Target, a PilZ domain-containing protein from Bacillales: MPGRSEGHQREFFRLRLEYALCADMTIVLVKGKTMEIGSTQVLIEDIGAGGLRFLSHLKMPANDQLVLQFATELCGQALKMYGHVVRTIPWETDYYEYAVRFTMEEEQHLEINRLVNRLAIRYRQKRTATEGRFYKGDRLTFLKELAQASLSMRASEA

Starting antibody Fv: VH: EVQLQQSGPELVKPGASVKMSCKASGYDFTDSYMHWVKQKPGQGLEWIGFIDAFRGSPKYNEKFKGKATLTSDKSSSTAYMELSSLTSKDSAVYYCARGGSFDPGLDYWGQGTTLTVSS VL: DVLMTQTPLSLPVSLGDQASISCRSSQSLLFSESYTYLEWYLQKPGQSPKLLIYKVSNRFSGVPDRFSGSGSGTDFTLKISRVEAEDLGVYYCFQQTHLPFTFGGGTKLEIK

A model of the two together, with the target as the first chain:
């Protein structure tokens, strides 16, 4: 069953989204440590069967010991995806772009691939996807507003 | 097979500008970052910056801001670097190199473009 | 900027020798609990650099197992267990953890 290297190889088509896709991100597993349960919103920039890239205001490590859950909607279907950050990509000061490799069952990979291919067909037909959780505004403005809300929450808790 | 073909050598006068190209083939150009690296004769390597091939958004080593301008053309799978206000200090070989979205190592390099700035 | 200091600058060897090249960074390449983006490249005379090692210790596809990388934080090492003629050239370390990304000054592996 597992014949794939998780390391260096590129195995999956990924679709670059015309509008970013908003998702709820939750840390669900940290090996050897008690989890703090909570979620924040992130903006997905591309997605495929094997992984995604997303933008966030949160500084996070790129390692395989921190499992992230992403919950969103694509083509009218709810999606829940799991993986870990494999790379941090420079983007803006204090705002981050991350690449995630999925760690999921084969059936889940196939379902994501089917939905991504359906969206890709829409793009080839020049039918921009703006419904559901697609975010049509300025990405950095979105993340700045999330960061401000987080600072306000921390100040009220102190 | 991944290939990066760079434009040919350039001989230019001080004060001029030059635009060199790096044409990619054998992979999805938009699923990568194109890096540019400078090497003066007999010397080491210096990172100039990269460009996100999908969004066309560059990041620069601050040392090269104002000197280098990075662009890309998705339709021709080509990255470009323009160097302005040339001086003899800009004489070097310039490489393009592919960095993956998920695997950051610079795994394929162009053959280099030699720039000579001479009166 | 993160300064990457390589030693030695020149490493004369006989074929079949073990070689060891050091790369030291002026700042820790530990970034939270993230992978360390420390890479090694070989540039043979008249050629473009080629990737050997990424993320400290992972060999790139097609790289012989006589090459190994190790290290953490600020101290990194590339070892060649048995030098062959095709291994001669200039070795560079490179970090992609802190902007701007920076190369080491190079280590020339040459015949004694």
């Amino acid at each position: 069953m597992p014949g794939r290297s998780e390391g260096h190889q590129r195995e999956f088509f990924r679709l670059r989204l015309e509008y970013a896709l908003c998702a709820d991100m939750t840390i669900v597993l940290v090996k050897g440590k008690t989890m703090e349960i909570g979620s924040t919103q992130v903006l997905i920039e591309d997605i495929g069967a094997g992984g995604l890239r997303f933008l966030s205001h949160l500084k996070m490590p790129a390692n395989d010991q921190l499992v992230l859950q992403f919950a969103t909607e694509l083509c009218g279907q709810a999606l829940k995806m799991y993986g870990h950050v494999v790379r941090t990509i420079p983007w803006e000061t204090d705002y981050y772009e991350y690449a995630v490799r999925f760690t999921m069952e084969e059936e889940q990979h196939l379902e994501i691939n089917r939905l991504v291919n359906r969206l890709a067909i829409r793009y080839r037909q020049k039918r921009t996807a703006t419904e559901g959780r697609f975010y049509k505004g300025d990405r950095l403005t979105f993340l700045k507003e999330l960061a401000q809300a987080s600072l306000s929450m921390r100040a009220s808790e102190a | 097979e991944v290939q990066l073909q760079q434009s040919g050598p350039e001989l230019v006068k001080p004060g001029a500008s030059v635009k060199m190209s790096c044409k990619a083939s054998g992979y999805d150009f938009t699923d990568s970052y194109m890096h540019w690296v400078k090497q003066k004769p007999g010397q080491g390597l210096e990172w100039i910056g990269f460009i996100d091939a999908f969004r066309g958004s560059p990041k620069y080593n601050e040392k090269f801001k104002g000197k280098a301008t990075l662009t890309s053309d998705k339709s021709s799978s080509t990255a470009y670097m323009e160097l302005s206000s040339l001086t003899s200090k800009d004489s070097a070989v310039y490489y393009c190199a592919r960095g993956g979205s998920f695997d950051p190592g610079l795994d394929y390099w162009g053959q280099g473009t030699t720039l000579t700035v001479s009166s | 900027d993160v300064l990457m200091t390589q030693t030695p600058l020149s490493l004369p060897v006989s074929l079949g020798d073990q070689a060891s090249i050091s790369c030291r960074s002026s700042q820790s390449l530990l970034f939270s609990e993230s992978y360390t983006y420390l890479e090694w490249y070989l540039q043979k005379p008249g050629q473009s650099p080629k990737l050997l090692i990424y993320k400290v210790s992972n060999r790139f596809s097609g790289v012989p197992d006589r090459f190994s990388g190790s290290g953490s934080g600020t101290d990194f090492t590339l070892k060649i267990s048995r030098v062959e003629a095709e291994d001669l050239g200039v070795y560079y370390c490179f970090q992609q953890t802190h902007l701007p990304f920076t190369f080491g000054g190079g280590t020339k592996l040459e015949i004694k």

Residues labelled heavy or light belong to the antibody, numbered sequentially along each chain. All structures and binding effects described here are computed predictions rather than measurements.

The site spans several target strands and neighbouring loops. Heavy F102 lies against target R14, R53, V86 and A99, while heavy G100 makes a backbone hydrogen bond to target R87. The light chain's CDR-L1 follows the target loop from K59 to N63, and its CDR-L3 meets target P90. Each design is built on the best so far, the incumbent, and compared with it.

## Design 1: two serines

Heavy S32K with light S34I ranks far lower than the start. Heavy S32 only grazes target R16, whereas light S34 rests against target P61 and A62 and hydrogen-bonds to the latter's backbone. Isoleucine lacks a hydroxyl, and lysine may repel the arginine, but the variant has no reliable pose to support either explanation.

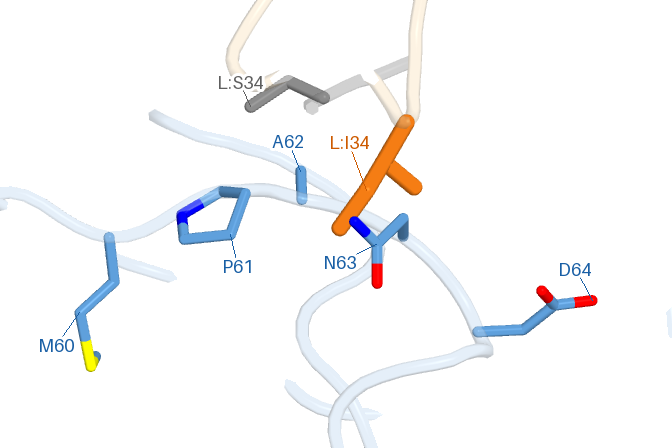
Light S34I overlaid on the earlier pose, with the old side chain gray, the new one orange and target M60 to D64 blue. Dashes in these pictures mark polar contacts in a single prediction; the text follows the consensus of the predictions, so the two can differ.

## Design 2: a ring in CDR-L3

Light F101A is predicted to diminish binding sharply. In the incumbent, this phenylalanine joins light L99 against target P90. Aromatic rings pack well on proline, so shortening it to alanine probably removes useful support, although the new complex cannot be modelled with confidence.

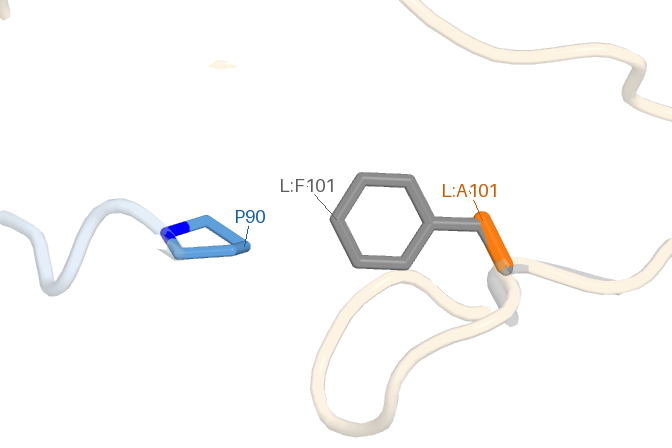
Light F101A superimposed on the earlier pose beside target P90.

## Design 3: polar replacements

With heavy F54Q/P104D, the modelled interface deteriorates greatly. Beforehand, heavy F54 lies against target R16 and heavy P104 against target R87. Arginine offers a surface for packing as well as a charge, and polar replacements may cover it poorly. No dependable pose emerges, and neither change can be blamed individually.

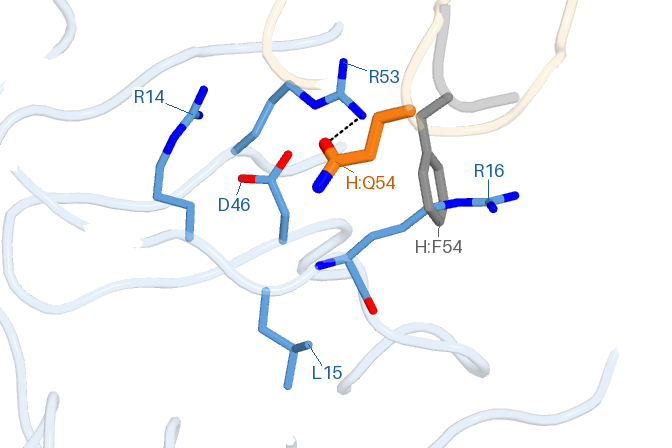
Heavy F54Q with target R14, R16, D46 and R53.

## Design 4: additions to CDR-H3

Heavy G99S/D103Y ranks higher and becomes the incumbent. Heavy G99 has no steady target contact, but serine there hydrogen-bonds to target R87. Heavy D103 only brushes target H8 and R87; tyrosine packs against the histidine and bonds to the arginine through its own backbone.

Elsewhere, light F31 gains packing with target T88 and Y96, while heavy P104 loses its packing with target R87 and light Y37 its bond to the target V86 backbone. The gains seem to outweigh the losses, with credit going to the pair.

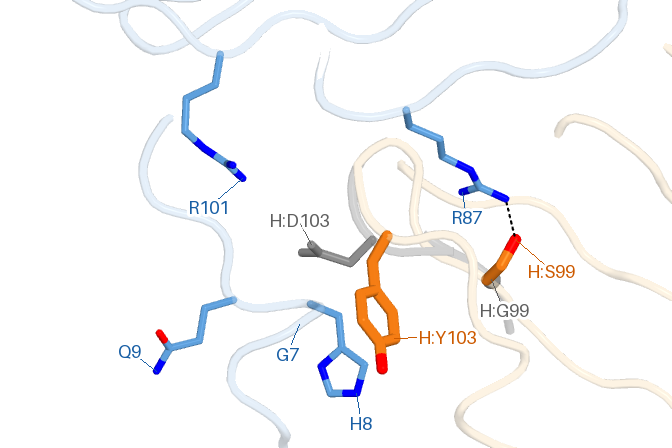
Heavy G99S/D103Y near target H8, Q9 and R87.

## Design 5: an arginine and a tyrosine

Heavy R55Y with light Y37V is much less likely to bind, by the model. In the incumbent, heavy R55 forms a salt bridge with target E45 and hydrogen-bonds to the backbone of target L17 and E45. Light Y37 lies against target R87 and T88, bonding to the latter's backbone. Losing the charge, the hydroxyl or both could explain the result, but the new pose is too uncertain to tell.

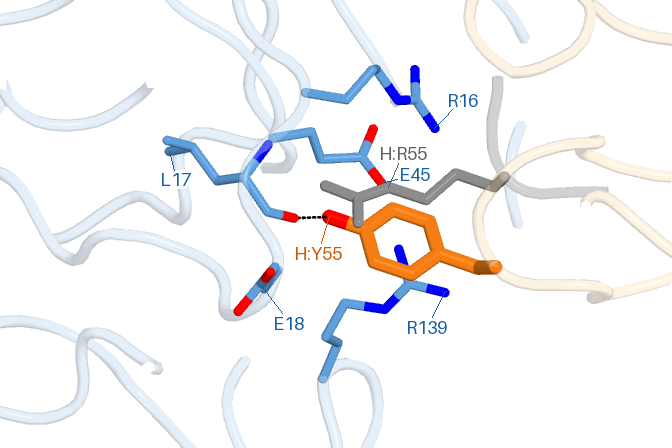
Heavy R55Y with target L17, E45 and R139.

## Design 6: charge at heavy 99

Heavy S99R is expected to hurt binding severely, and yields no trustworthy pose. The serine it replaces hydrogen-bonds to target R87. A long, positive side chain would plausibly crowd this spot and repel that arginine, problems that neither glycine nor serine presents.

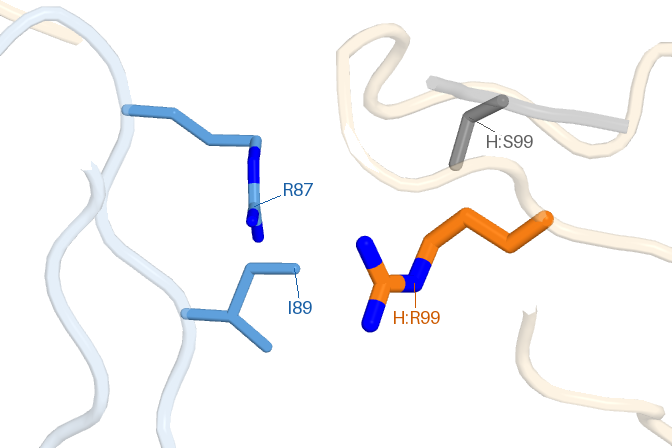
Heavy S99R beside target R87 and I89.

## Design 7: leucine at heavy 55

Heavy R55L ranks far below the incumbent. Leucine removes a positive charge near target R139, but cannot supply the salt bridge to target E45 or arginine's side-chain hydrogen bonds. Although its placement is uncertain, this single change suggests that those polar contacts outweigh the repulsion, a reading that also fits the design containing heavy R55Y.

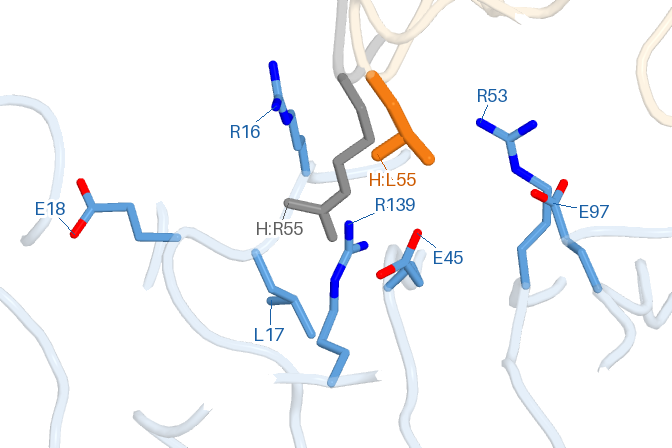
Heavy R55L among target L17, E45, R53, E97 and R139.

## Design 8: two light-chain loops

The modelled interface improves with light S32A/F60D, and both changes carry forward. Light S32 contacts target P61, while alanine packs against both target M60 and P61, nonpolar neighbours that suit a methyl group. Light position 60 trades a glancing contact with target S5 for one with target R4. The opposite charge there may help, but the two contributions cannot be separated.

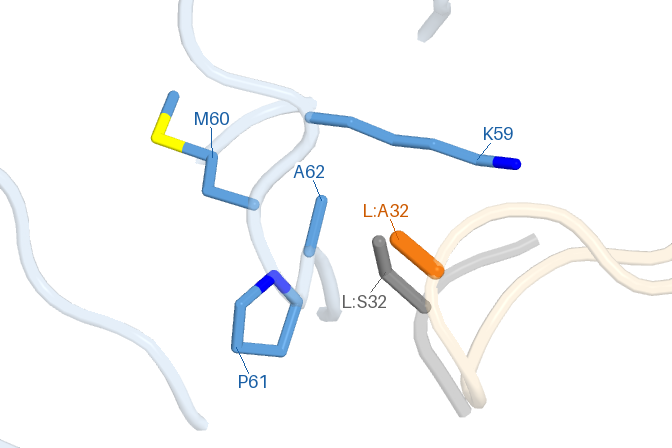
Light S32A alongside target K59 to A62.

## Design 9: amide to acid

Light Q96E is predicted to boost binding and joins the incumbent. Glutamine only skims target R87 and P90, whereas glutamate forms a salt bridge with that arginine. Because the two side chains are nearly the same size, the added charge is the likely reason.

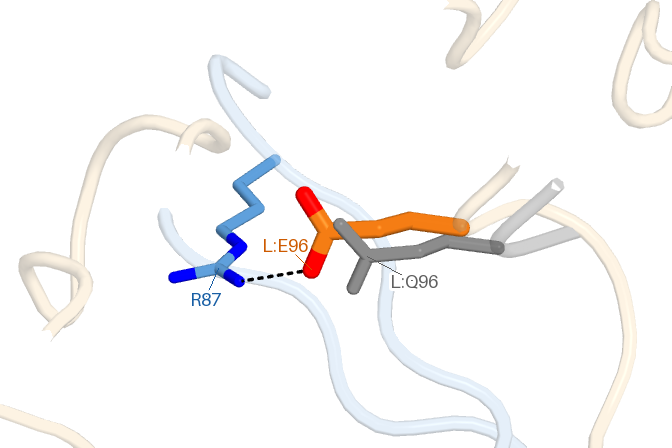
Light Q96E beside target R87.

## Design 10: larger nonpolar side chains

Heavy D31W with light A32L ranks lower and is dropped. Tryptophan packs against target R14 but gives up aspartate's salt bridge to it. Leucine makes fuller contact with target K59, M60 and P61, which alanine touches only lightly in the current model. Packing is also lost between heavy S101 and target R53, and between light F31 and target Y98. The added bulk apparently does not repay these losses.

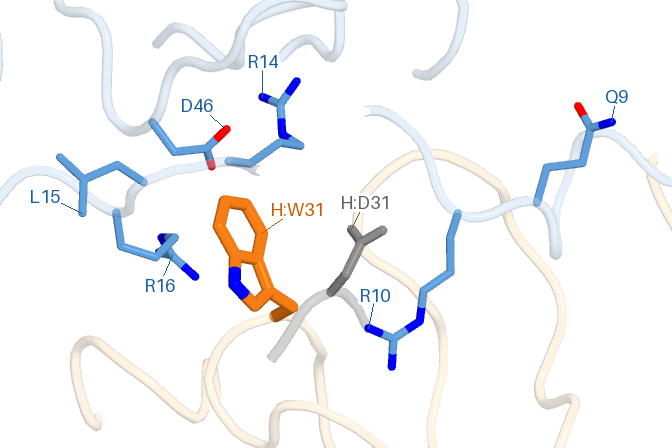
Heavy D31W with target R14, R16 and D46.

## Design 11: the rings of CDR-L1

Light F31T/Y37K is predicted to diminish binding greatly. In the incumbent, light F31 nestles among target K59, T88, Y96 and Y98, and light Y37 packs against target T88 and bonds to its backbone. Removing both rings probably undermines this patch, though no credible pose is available to show how.

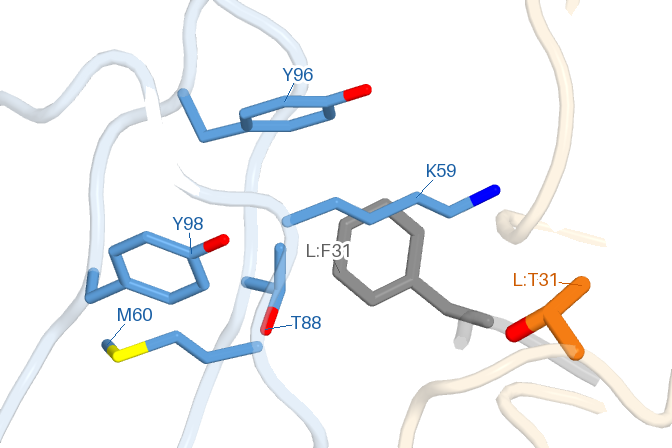
Light F31T amid target K59, T88, Y96 and Y98.

## Design 12: a longer acid and a proline

Heavy D52E/S101P is more likely to bind, by the model, and takes over as incumbent. Heavy D52 sits near the like-charged target E97; the longer glutamate reaches a salt bridge with target R53, though it approaches target E45. Proline keeps serine's packing against target R53 but loses a hydrogen bond to target R14.

Heavy D107 also gains a salt bridge with target R4, while heavy D31 comes near the acidic target D46. New charge pairs, a stiffer CDR-H3 or both may account for the gain.

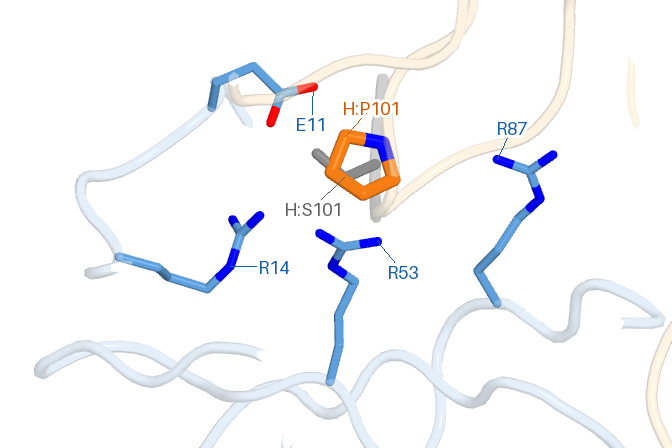
Heavy S101P with target R14, R53 and R87.

## Design 13: histidine to tyrosine

Light H98Y leaves predicted binding about the same, so the incumbent stays. Neither residue contacts the target steadily. Contacts shift elsewhere, with heavy Y103 exchanging target H8 for Q9, but to no evident net effect.

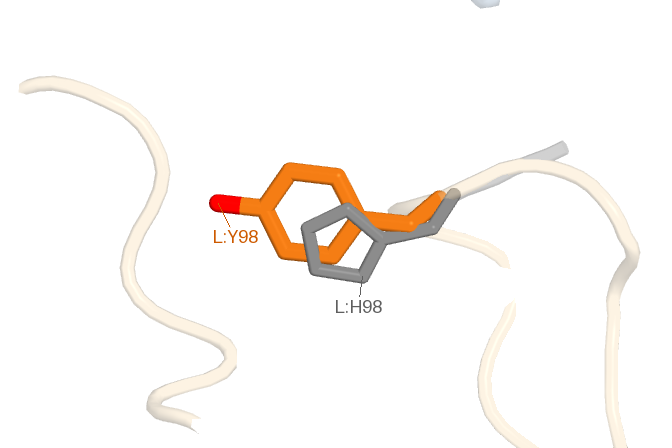
Light H98Y, with no target residue close enough to draw.

## Design 14: one glycine out, another in

Heavy G26K with light S34G ranks roughly level with the incumbent and is not kept. Heavy position 26 has no steady target contact either way. Light G34 gives up serine's hydrogen bond to the target A62 backbone and only grazes that loop. Light D60 also loses a salt bridge it now has with target R4. The contacts do not explain why these losses cost so little.

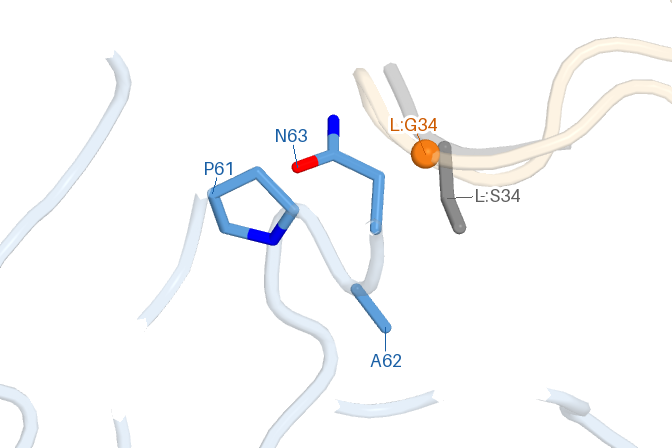
Light S34G, from the paired change, near target P61, A62 and N63.

## Design 15: glycine at light 34 alone

By itself, light S34G is expected neither to help nor to hurt appreciably, and the incumbent stands. The bond to target A62 again disappears, as does the salt bridge between heavy D107 and target R4. Serine's bond therefore looks dispensable, so the drop in design 1 more plausibly reflects isoleucine's bulk, heavy S32K or both.

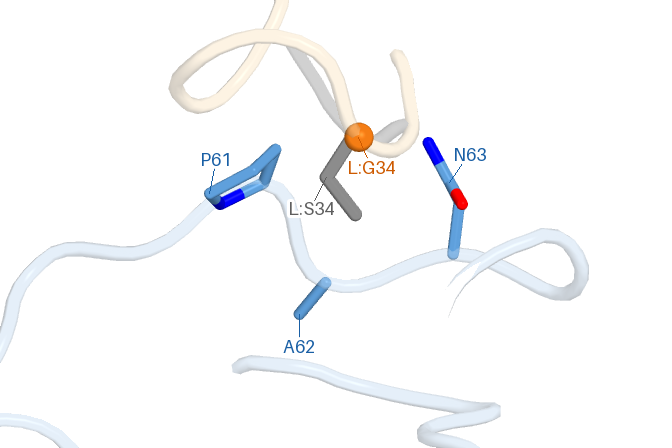
Light S34G alone, beside target P61, A62 and N63.

## What the predictions favor

Design 12 is the overall best, ranking far above the start with a confidently modelled interface. It carries heavy D52E/G99S/S101P/D103Y and light S32A/F60D/Q96E.

Final sequences: VH: EVQLQQSGPELVKPGASVKMSCKASGYDFTDSYMHWVKQKPGQGLEWIGFIEAFRGSPKYNEKFKGKATLTSDKSSSTAYMELSSLTSKDSAVYYCARSGPFYPGLDYWGQGTTLTVSS VL: DVLMTQTPLSLPVSLGDQASISCRSSQSLLFAESYTYLEWYLQKPGQSPKLLIYKVSNRDSGVPDRFSGSGSGTDFTLKISRVEAEDLGVYYCFQETHLPFTFGGGTKLEIK

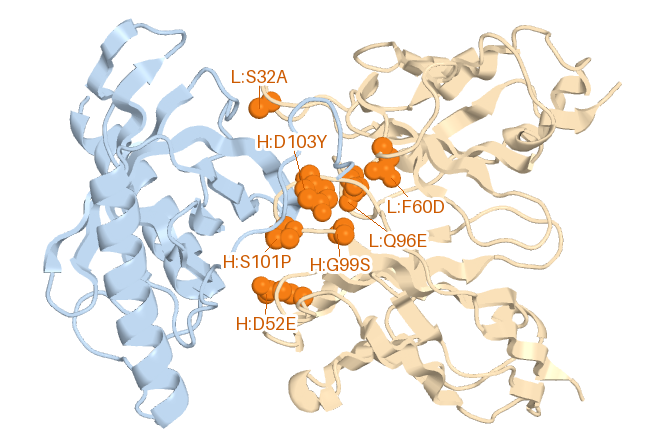
The final complex, with the target pale blue, the binder pale orange and the changed side chains as orange spheres.

The predictions favor acidic partners for this target's arginines. Light E96 opposite target R87 is the clearest case; heavy D31 at target R14 and R16, and heavy E52 at target R53, fit the pattern, though both were tested only in pairs. Target E45 calls for the reverse, a positive hydrogen-bond donor at heavy 55.

Aromatic side chains supply much of the modelled packing. Light F101 on target P90 has support from a single change, while light F31, light Y37, heavy F54 and heavy Y103 have support from paired ones. Heavy F102 is central but untested. Small residues appear to suit heavy 99 and light 32 and 34.

By these predictions, a binder should avoid a bulky positive residue beside target R87, the loss of contacting rings, and the exchange of salt bridges for nonpolar bulk.